The target is a LexA family transcriptional regulator from Rhodomicrobium: MRDWTPDELRSIADRLRRARIDAGYDKASDAVRKFGWGYSRYMNYENGERAVPPKQAILFAAAFGVTVDYLYFGKGSALNKNEGVKALSSPTIRHIPLLALDNMDELKRIAEGSEPASSMAMPVFGEEALPGRCVFIDIRDKSMSHPYEPVSFEPGDKALIDLDAKPSPSDFVLALVPEEQTALFRLYREVGRAEDGSIIIDLVPLNPNFRTIRISSISPGQIIGVCRSIHRVFDLSTPTQRPRLG

The starting binder is a 124-residue nanobody: QVQLVESGGGLVQAGGSLRLSCAASGFIFSKFTMGWYRQAPGKQRELVAAIDSNDSTAYGDSVKGRFTISRGNAKNTVYLQMNSLSVEDTAVYYCARSRYGLIPTTKEEDYEYWGQGTQVTVSS

Computed backbone of the complex, before any changes:
């Protein structure tokens, strides 16, 4: 464990701040919100009031696309974002907020462009690419359950939603419509165009016992995002959540 | 915070043209339906034009063919080009944002954020 001098703490803090800005987070609050860190704790590091522990340095280096050696010792210039992330990345852990479909206040905020926030989050491990703005939604009904299809979303499943994606036909989407008290998670289908040229879209449940909702000139809607993956955690003490595999 | 600020209103002669602008902030502009409404003294507020996230448009009957709504997503701005103006177009013009983005809704209740308005006065 290294004792840093006050000058070294200041230099580390300055490089941390510079790495944050160079990574595209103009304000500390942008980075803290993006990565789920505590604001006051992060600022103690960036102000030079606390030494950055090695565990935290690994996380900050990965988040901002630099090396731990750059943060601690200033070795070389900061790597360019592509080279440092690709060649020298430590394992990346990202905490993605988890939202229920009835959390309409937060879903509205993220539809308007805010970073998603929740008291619940799921860690995503590894080096796989993740969307810049994303959220997990908690599937709680059977509207997307289809026992005979390869793709089925069961209660307890978590769907990762890319909040900045534009939908394509056959995507699974998170949507808001006027008549519903919750967001809808549905198959996105473009059915044609009206005489005025506006698109006609069906939000199709995989479960045929649920109704299709049409977005048209008389019934507007909002696509919040596009599903990229499904995540299922099995709890063996809850038998009704056993997977249905073909 | 969502903010909508209209500009470009003023006095114009009948038969003339005027272009209104509405600068938007606090939301992902390109994902939302935007609208222009107007209210003449003693009358109910009425739809002038709407444009959705796919640039589909809807117009009020009294302005079809004379007015054009457009959006500049890079500048977070919605525009209303008003041609062949008459004294009946005199009103306060309001910019509004719908809670939705896919259809240029003509239902006023779908618009949840409103600007302060800009006065357009057409003299004979």
């Amino acid at each position: 464990m290294r004792d840093w001098t006050p000058d070294e703490l200041r230099s580390i803090a300055d490089r941390l701040r510079r790495a944050r800005i160079d990574a595209g987070y103009d304000k500390a609050s942008d980075a803290v919100r993006k990565f789920g860190w505590g604001y006051s704790r992060y600022m103690n590091y960036e102000n030079g009031e606390r030494a950055v522990p090695p565990k935290q340095a690994i996380l900050f280096a990965a988040a901002f696309g630099v090396t731990v050696d750059y943060l601690y010792f200033g070795k070389g210039s900061a790597l360019n974002k592509n080279e440092g992330v690709k060649a020298l990345s430590s394992p990346t852990i990202r905490h993605i907020p988890l939202l229920a479909l009835d959390n309409m206040d937060e879903l509205k905020r993220i539809a308007e462009g805010s970073e998603p926030a929740s008291s619940m989050a799921m860690p995503v491990f590894g080096e796989e690419a993740l969307p810049g703005r994303c959220v997990f939604i908690d599937i709680r009904d059977k509207s997307m359950s289809h026992p005979y299809e390869p793709v089925s979303f069961e209660p307890g499943d978590k769907a990762l939603i890319d909040l900045d994606a534009k939908p394509s036909p056959s995507d699974f989407v998170l949507a808001l419509v006027p008549e519903e008290q919750t967001a809808l998670f549905r198959l996105y289908r473009e059915v044609g165009r009206a005489e005025d040229g506006s698109i006609i879209i069906d939000l199709v449940p995989l479960n045929p016992n649920f109704r299709t909702i049409r977005i048209s000139s008389i019934s507007p809607g909002q696509i919040i995002g596009v599903c990229r993956s499904i995540h299922r955690v099995f709890d063996l003490s809850t038998p009704t959540q056993r997977p249905r595999l073909g | 915070q969502v903010q909508l600020v209209e500009s470009g209103g003023g006095l114009v002669q009948a038969g003339g043209s005027l272009r209104l602008s509405c600068a938007a902030s606090g939301f992902i502009f390109s994902k939302f339906t935007m609208g222009w409404y107007r209210q003449a003294p003693g009358k109910q507020r009425e739809l002038v034009a709407a444009i959705d996230s796919n640039d589909s448009t809807a117009y009020g009957d009294s302005v079809k063919g004379r007015f054009t709504i457009s959006r500049g997503n890079a500048k977070n701005t919605v525009y209303l080009q008003m041609n062949s103006l008459s004294v009946e177009d005199t009103a306060v013009y309001y910019c509004a944002r719908s809670r939705y983005g896919l259809i240029p809704t003509t239902k006023e209740e779908d618009y949840e954020y409103w600007g302060q308005g800009t006065q357009v006065t057409v003299s004979s």

Residues are numbered sequentially along each chain, not by an antibody scheme. The binder's CDR1 rests on target A111, E112 and G113, where a helix ends. Its CDR3 hydrogen-bonds to the backbone of target G221 and sets L102 against the target's hydrophobic strand residues I201, I215 and I223. None of these binders has been made or assayed; structures and outcomes alike are computed. Each mutant is built on and compared with the best design so far, called the template.

## Mutant 1: G26K

G26, in CDR1, only grazes target E112. With G26K, predicted binding weakens sharply, and the template is kept. The mutant cannot be placed reliably on the target, so contacts offer no explanation. The loop may need a backbone shape that glycine adopts most easily.

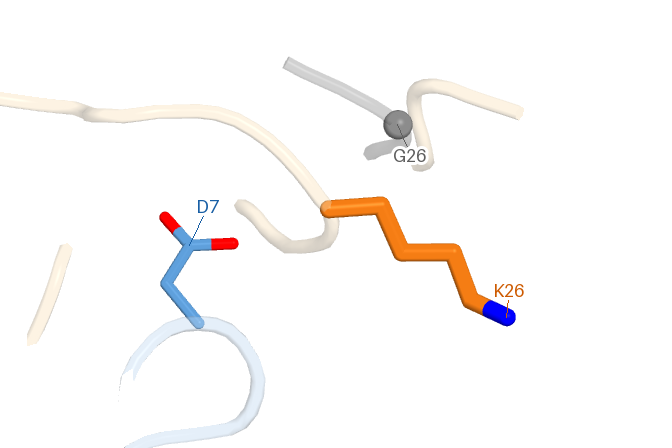
G26K is shown with target D7, with the old side chain in gray, the new one in orange and target residues in blue. Here and below, any dashes link polar atoms that lie close in one sampled model; the discussion ignores those that don't recur across predictions.

## Mutant 2: D110Y

D110, in CDR3, makes marginal contact with target P220. When D110Y enters the template, modelled binding improves, and the edit is carried forward. The tyrosine packs against target P178 and P220. Binder Y100 also reaches target L176, while binder K107 loses a hydrogen bond to the target backbone. An aromatic ring probably suits these nonpolar prolines better than a carboxylate does.

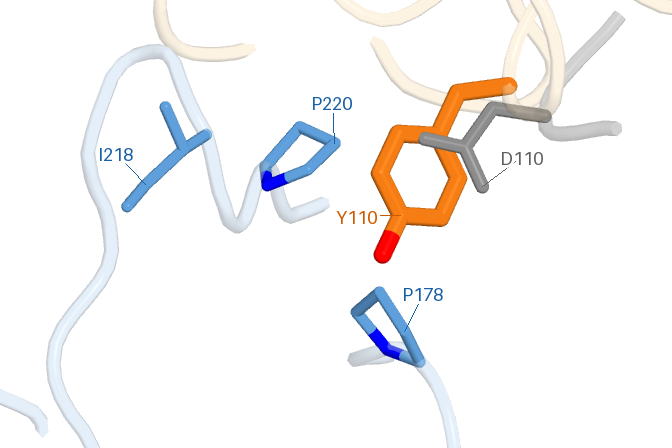
D110Y is shown with target P178, I218 and P220.

## Mutant 3: F32V/G101L

F32, in CDR1, lies against target A111 and E112, and the backbone of G101, in CDR3, hydrogen-bonds to target G221 and Q222. F32V/G101L is predicted to be strongly affinity-reducing and is dropped. No dependable bound structure emerges. Valine may leave a gap and leucine may crowd the backbone pairing, but the two effects cannot be separated.

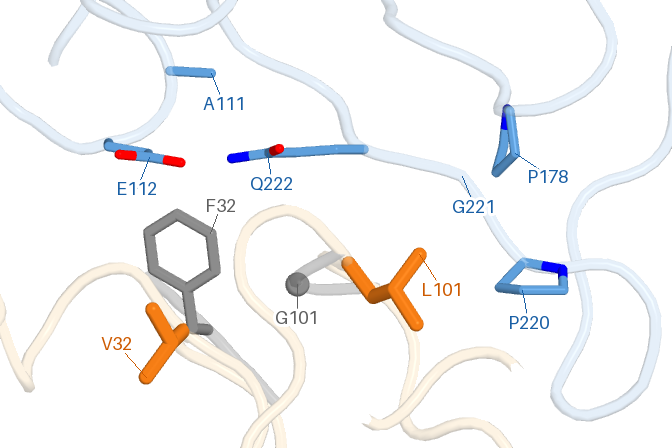
F32V/G101L is shown with target A111, E112, G221 and Q222.

## Mutant 4: I28T/T105A

I28, in CDR1, contacts target E112 and G113 and shares a backbone hydrogen bond with the former. T105, in CDR3, touches target P220 and hydrogen-bonds to the backbone of target S217. In the presence of I28T/T105A, computed binding appears greatly diminished, and neither edit is kept. The binder's placement is uncertain. Reduced hydrophobic bulk at 28 or the missing hydroxyl at 105 could contribute.

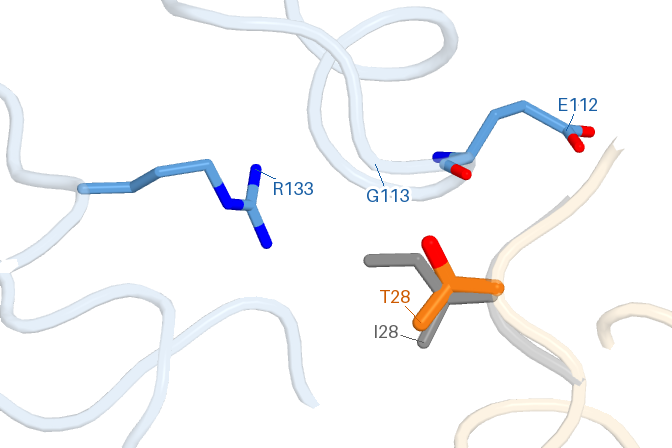
I28T is overlaid on the earlier design's pose, with target E112, G113 and R133.

## Mutant 5: T105S

This edit keeps the hydroxyl of binder T105, which contacts target S217 and P220, but removes its methyl group. T105S appears to have little effect on predicted binding, so the template stands. Serine still meets P220 but loses the hydrogen bond to S217, suggesting that this bond contributes little here.

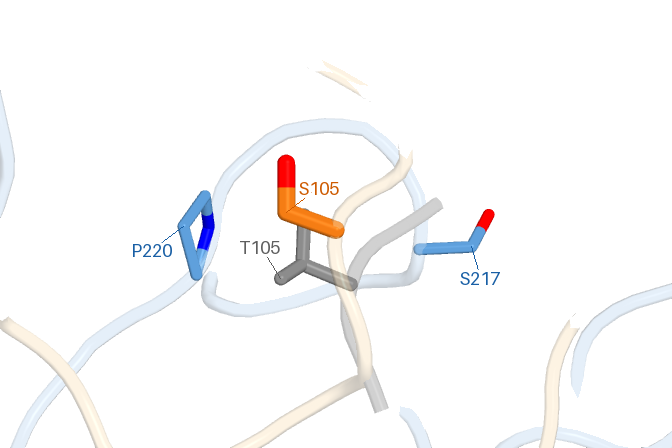
T105S is shown with target S217 and P220.

## Mutant 6: R97V

R97, in CDR3, forms a salt bridge with target E112. With R97V, predicted binding improves, and this mutant becomes the template. Valine has no persistent target contact, but binder R99 takes over the salt bridge, lies against target K108 and hydrogen-bonds to target Q222. Binder K31 loses its hydrogen bonds, along with its proximity to the like-charged target R133. The benefit is probably indirect, arising from rearranged loops.

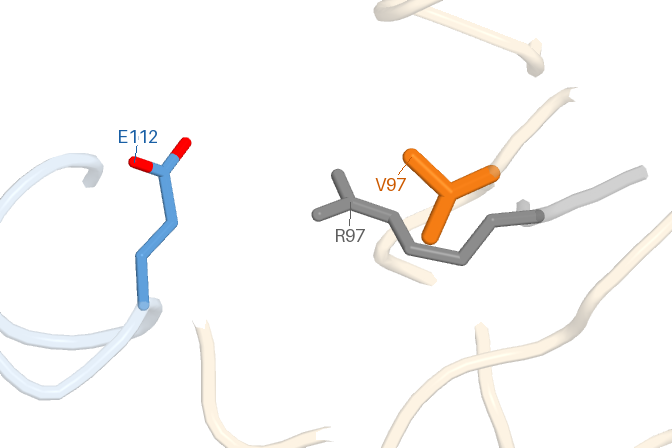
R97V is shown with target E112.

## Mutant 7: R99F

R99, in CDR3, now engages target K108, E112 and Q222. When R99F is introduced, modelled binding declines steeply, so arginine stays. The complex is too uncertain to assign contacts. A phenyl ring can supply neither the salt bridge nor the side-chain hydrogen bond, which may account for the loss.

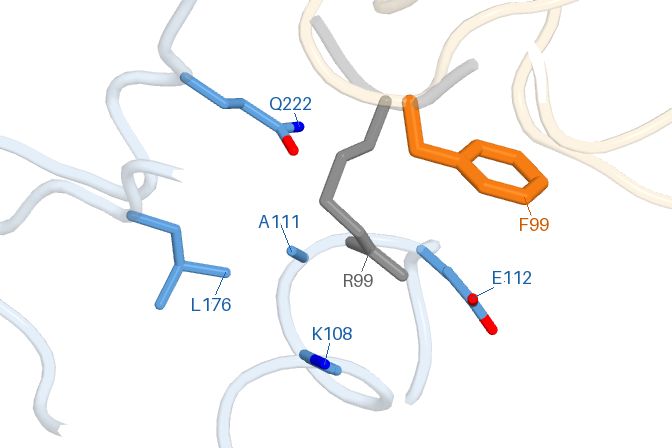
R99F is shown with target K108, E112 and Q222.

## Mutant 8: T105S

In the template that now carries R97V, binder T105 has no stable target contact. Here T105S is computed to be affinity-reducing and is set aside. Serine merely brushes target P220, which does not explain the decline. Comparison with mutant 5 suggests that an edit's effect depends on the surrounding sequence.

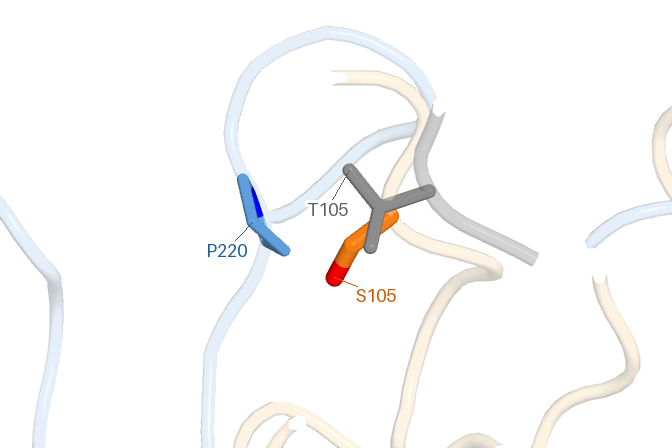
T105S is shown with target P220.

## Mutant 9: I28P

Binder I28 rests on target E112 and G113, pairing its backbone with that of E112. In the presence of I28P, predicted binding appears much diminished, and the template is unchanged. Proline keeps the packing but loses the hydrogen bond, and binder F27 leaves target E112. Proline lacks an amide hydrogen and restricts the backbone, costs that likely outweigh the contacts gained elsewhere.

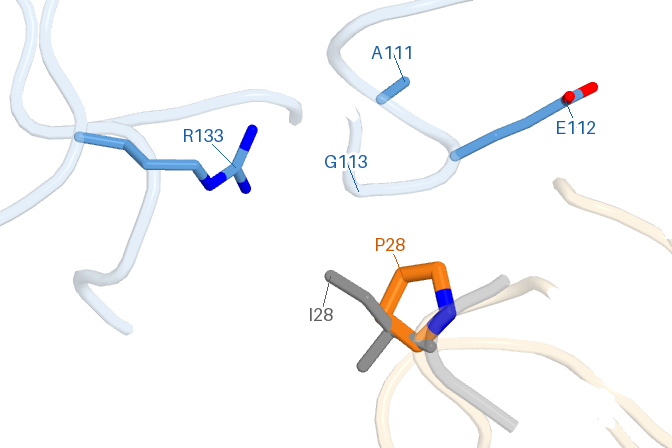
I28P is shown with target A111, E112, G113 and R133.

## Mutant 10: I103V

I103, in CDR3, sits against target S217 and P220. I103V appears to leave computed binding about the same and is not adopted. The shorter valine retains only the S217 contact, so packing against P220 from this position seems dispensable.

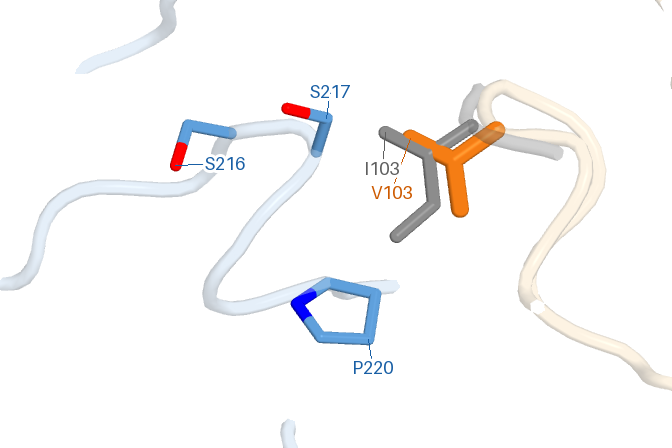
I103V is shown with target S216, S217 and P220.

## Mutant 11: I103M/E112Y

Binder I103 contacts target S217 and P220. The binder's own E112, in CDR3, forms a salt bridge with target K108 but lies near the like-charged target E112. With I103M/E112Y, predicted binding weakens, and both edits are discarded. Methionine adds contacts with target I215 and S216, and tyrosine touches and hydrogen-bonds to target E112. However, the salt bridge disappears, as does a hydrogen bond from binder R99 to target Q222. These losses may outweigh the extra packing, though neither edit is tested alone.

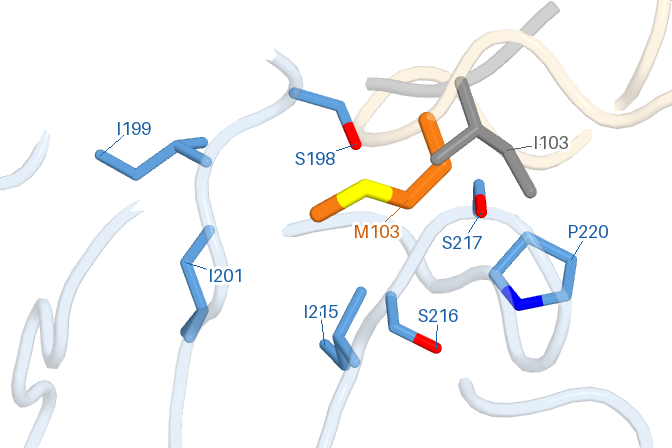
I103M is shown with target I215, S216, S217 and P220.

## Mutant 12: K31R/I103G

K31, in CDR1, scarcely reaches target L163 and D164, while binder I103 leans on target S217 and P220. When K31R/I103G is introduced, modelled binding improves, and both edits join the template. Arginine hydrogen-bonds to the backbones of target L163 and D164, and its own backbone bonds to target Q222, although it lies near the positive target R133. Glycine makes only faint contact. Elsewhere, binder F32 and S56 gain packing, and binder R99 loses its salt bridge. Arginine's extra hydrogen-bond donors and glycine's flexibility could each help, but neither can be credited separately.

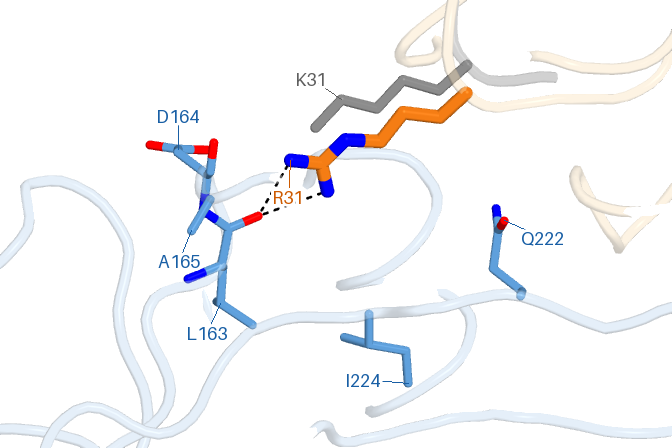
K31R is shown with target L163, D164 and Q222.

## Mutant 13: S56N/Y113G

S56, in CDR2, hydrogen-bonds to the backbones of target G197 and S198. Y113, in CDR3, packs against and hydrogen-bonds to target E112. S56N/Y113G is predicted to be strongly affinity-reducing, so the template is retained. Asparagine contacts target R193 and I199 instead, glycine makes no lasting contact, and binder R31 loses its bonds to target D164 and Q222. Either the missing tyrosine or the shifted CDR2 contacts could be responsible.

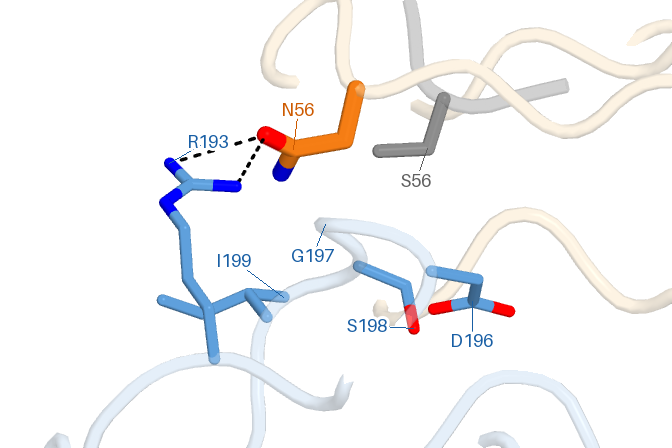
S56N is shown with target R193, G197, S198 and I199.

## Mutant 14: G101T

Binder G101 holds target G221 and Q222 through its backbone. In the presence of G101T, computed binding appears greatly diminished, so glycine remains. Threonine keeps the bond to G221 but loses that to Q222, and binder R31 loses hydrogen bonds too. A side chain here probably distorts a close backbone fit, which would also be consistent with mutant 3.

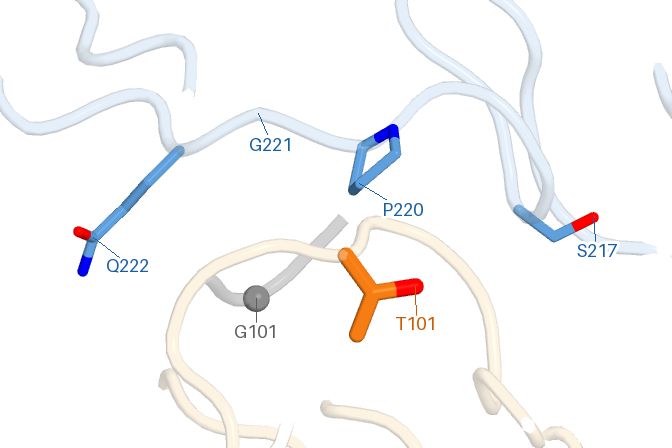
G101T is shown with target S217, P220, G221 and Q222.

## What the predictions favor

The best design, D110Y/R97V/K31R/I103G, has a confidently modelled interface and is predicted to bind far better than the start: QVQLVESGGGLVQAGGSLRLSCAASGFIFSRFTMGWYRQAPGKQRELVAAIDSNDSTAYGDSVKGRFTISRGNAKNTVYLQMNSLSVEDTAVYYCAVSRYGLGPTTKEEYYEYWGQGTQVTVSS

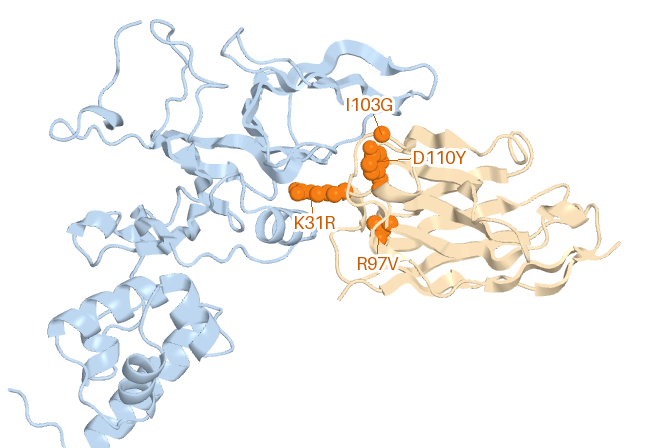
The final complex is shown with the target in pale blue, the binder in pale orange and side chains that differ from the start as orange spheres.

The predictions favor a CDR3 that pairs its backbone with target G221 through G101 and L102, with the leucine against the target's isoleucines. Aromatic side chains at binder 100 and 110 cover target P178 and P220. Around target E112, the preferred arrangement has hydrophobic F27, I28 and F32 and hydrogen-bonding Y113 on the binder, while binder R31 and S56 bond to the target backbone elsewhere.

Within the binder, valine is favored over arginine at 97, and arginine at 31 is favored jointly with glycine at 103. The predictions argue against lysine at 26, proline at 28, phenylalanine at 99, a bulky side chain at 101 and, once V97 is present, serine at 105. Added packing alone does not ensure better predicted binding, and the backbone hydrogen bonds at 28 and 101 appear especially worth preserving.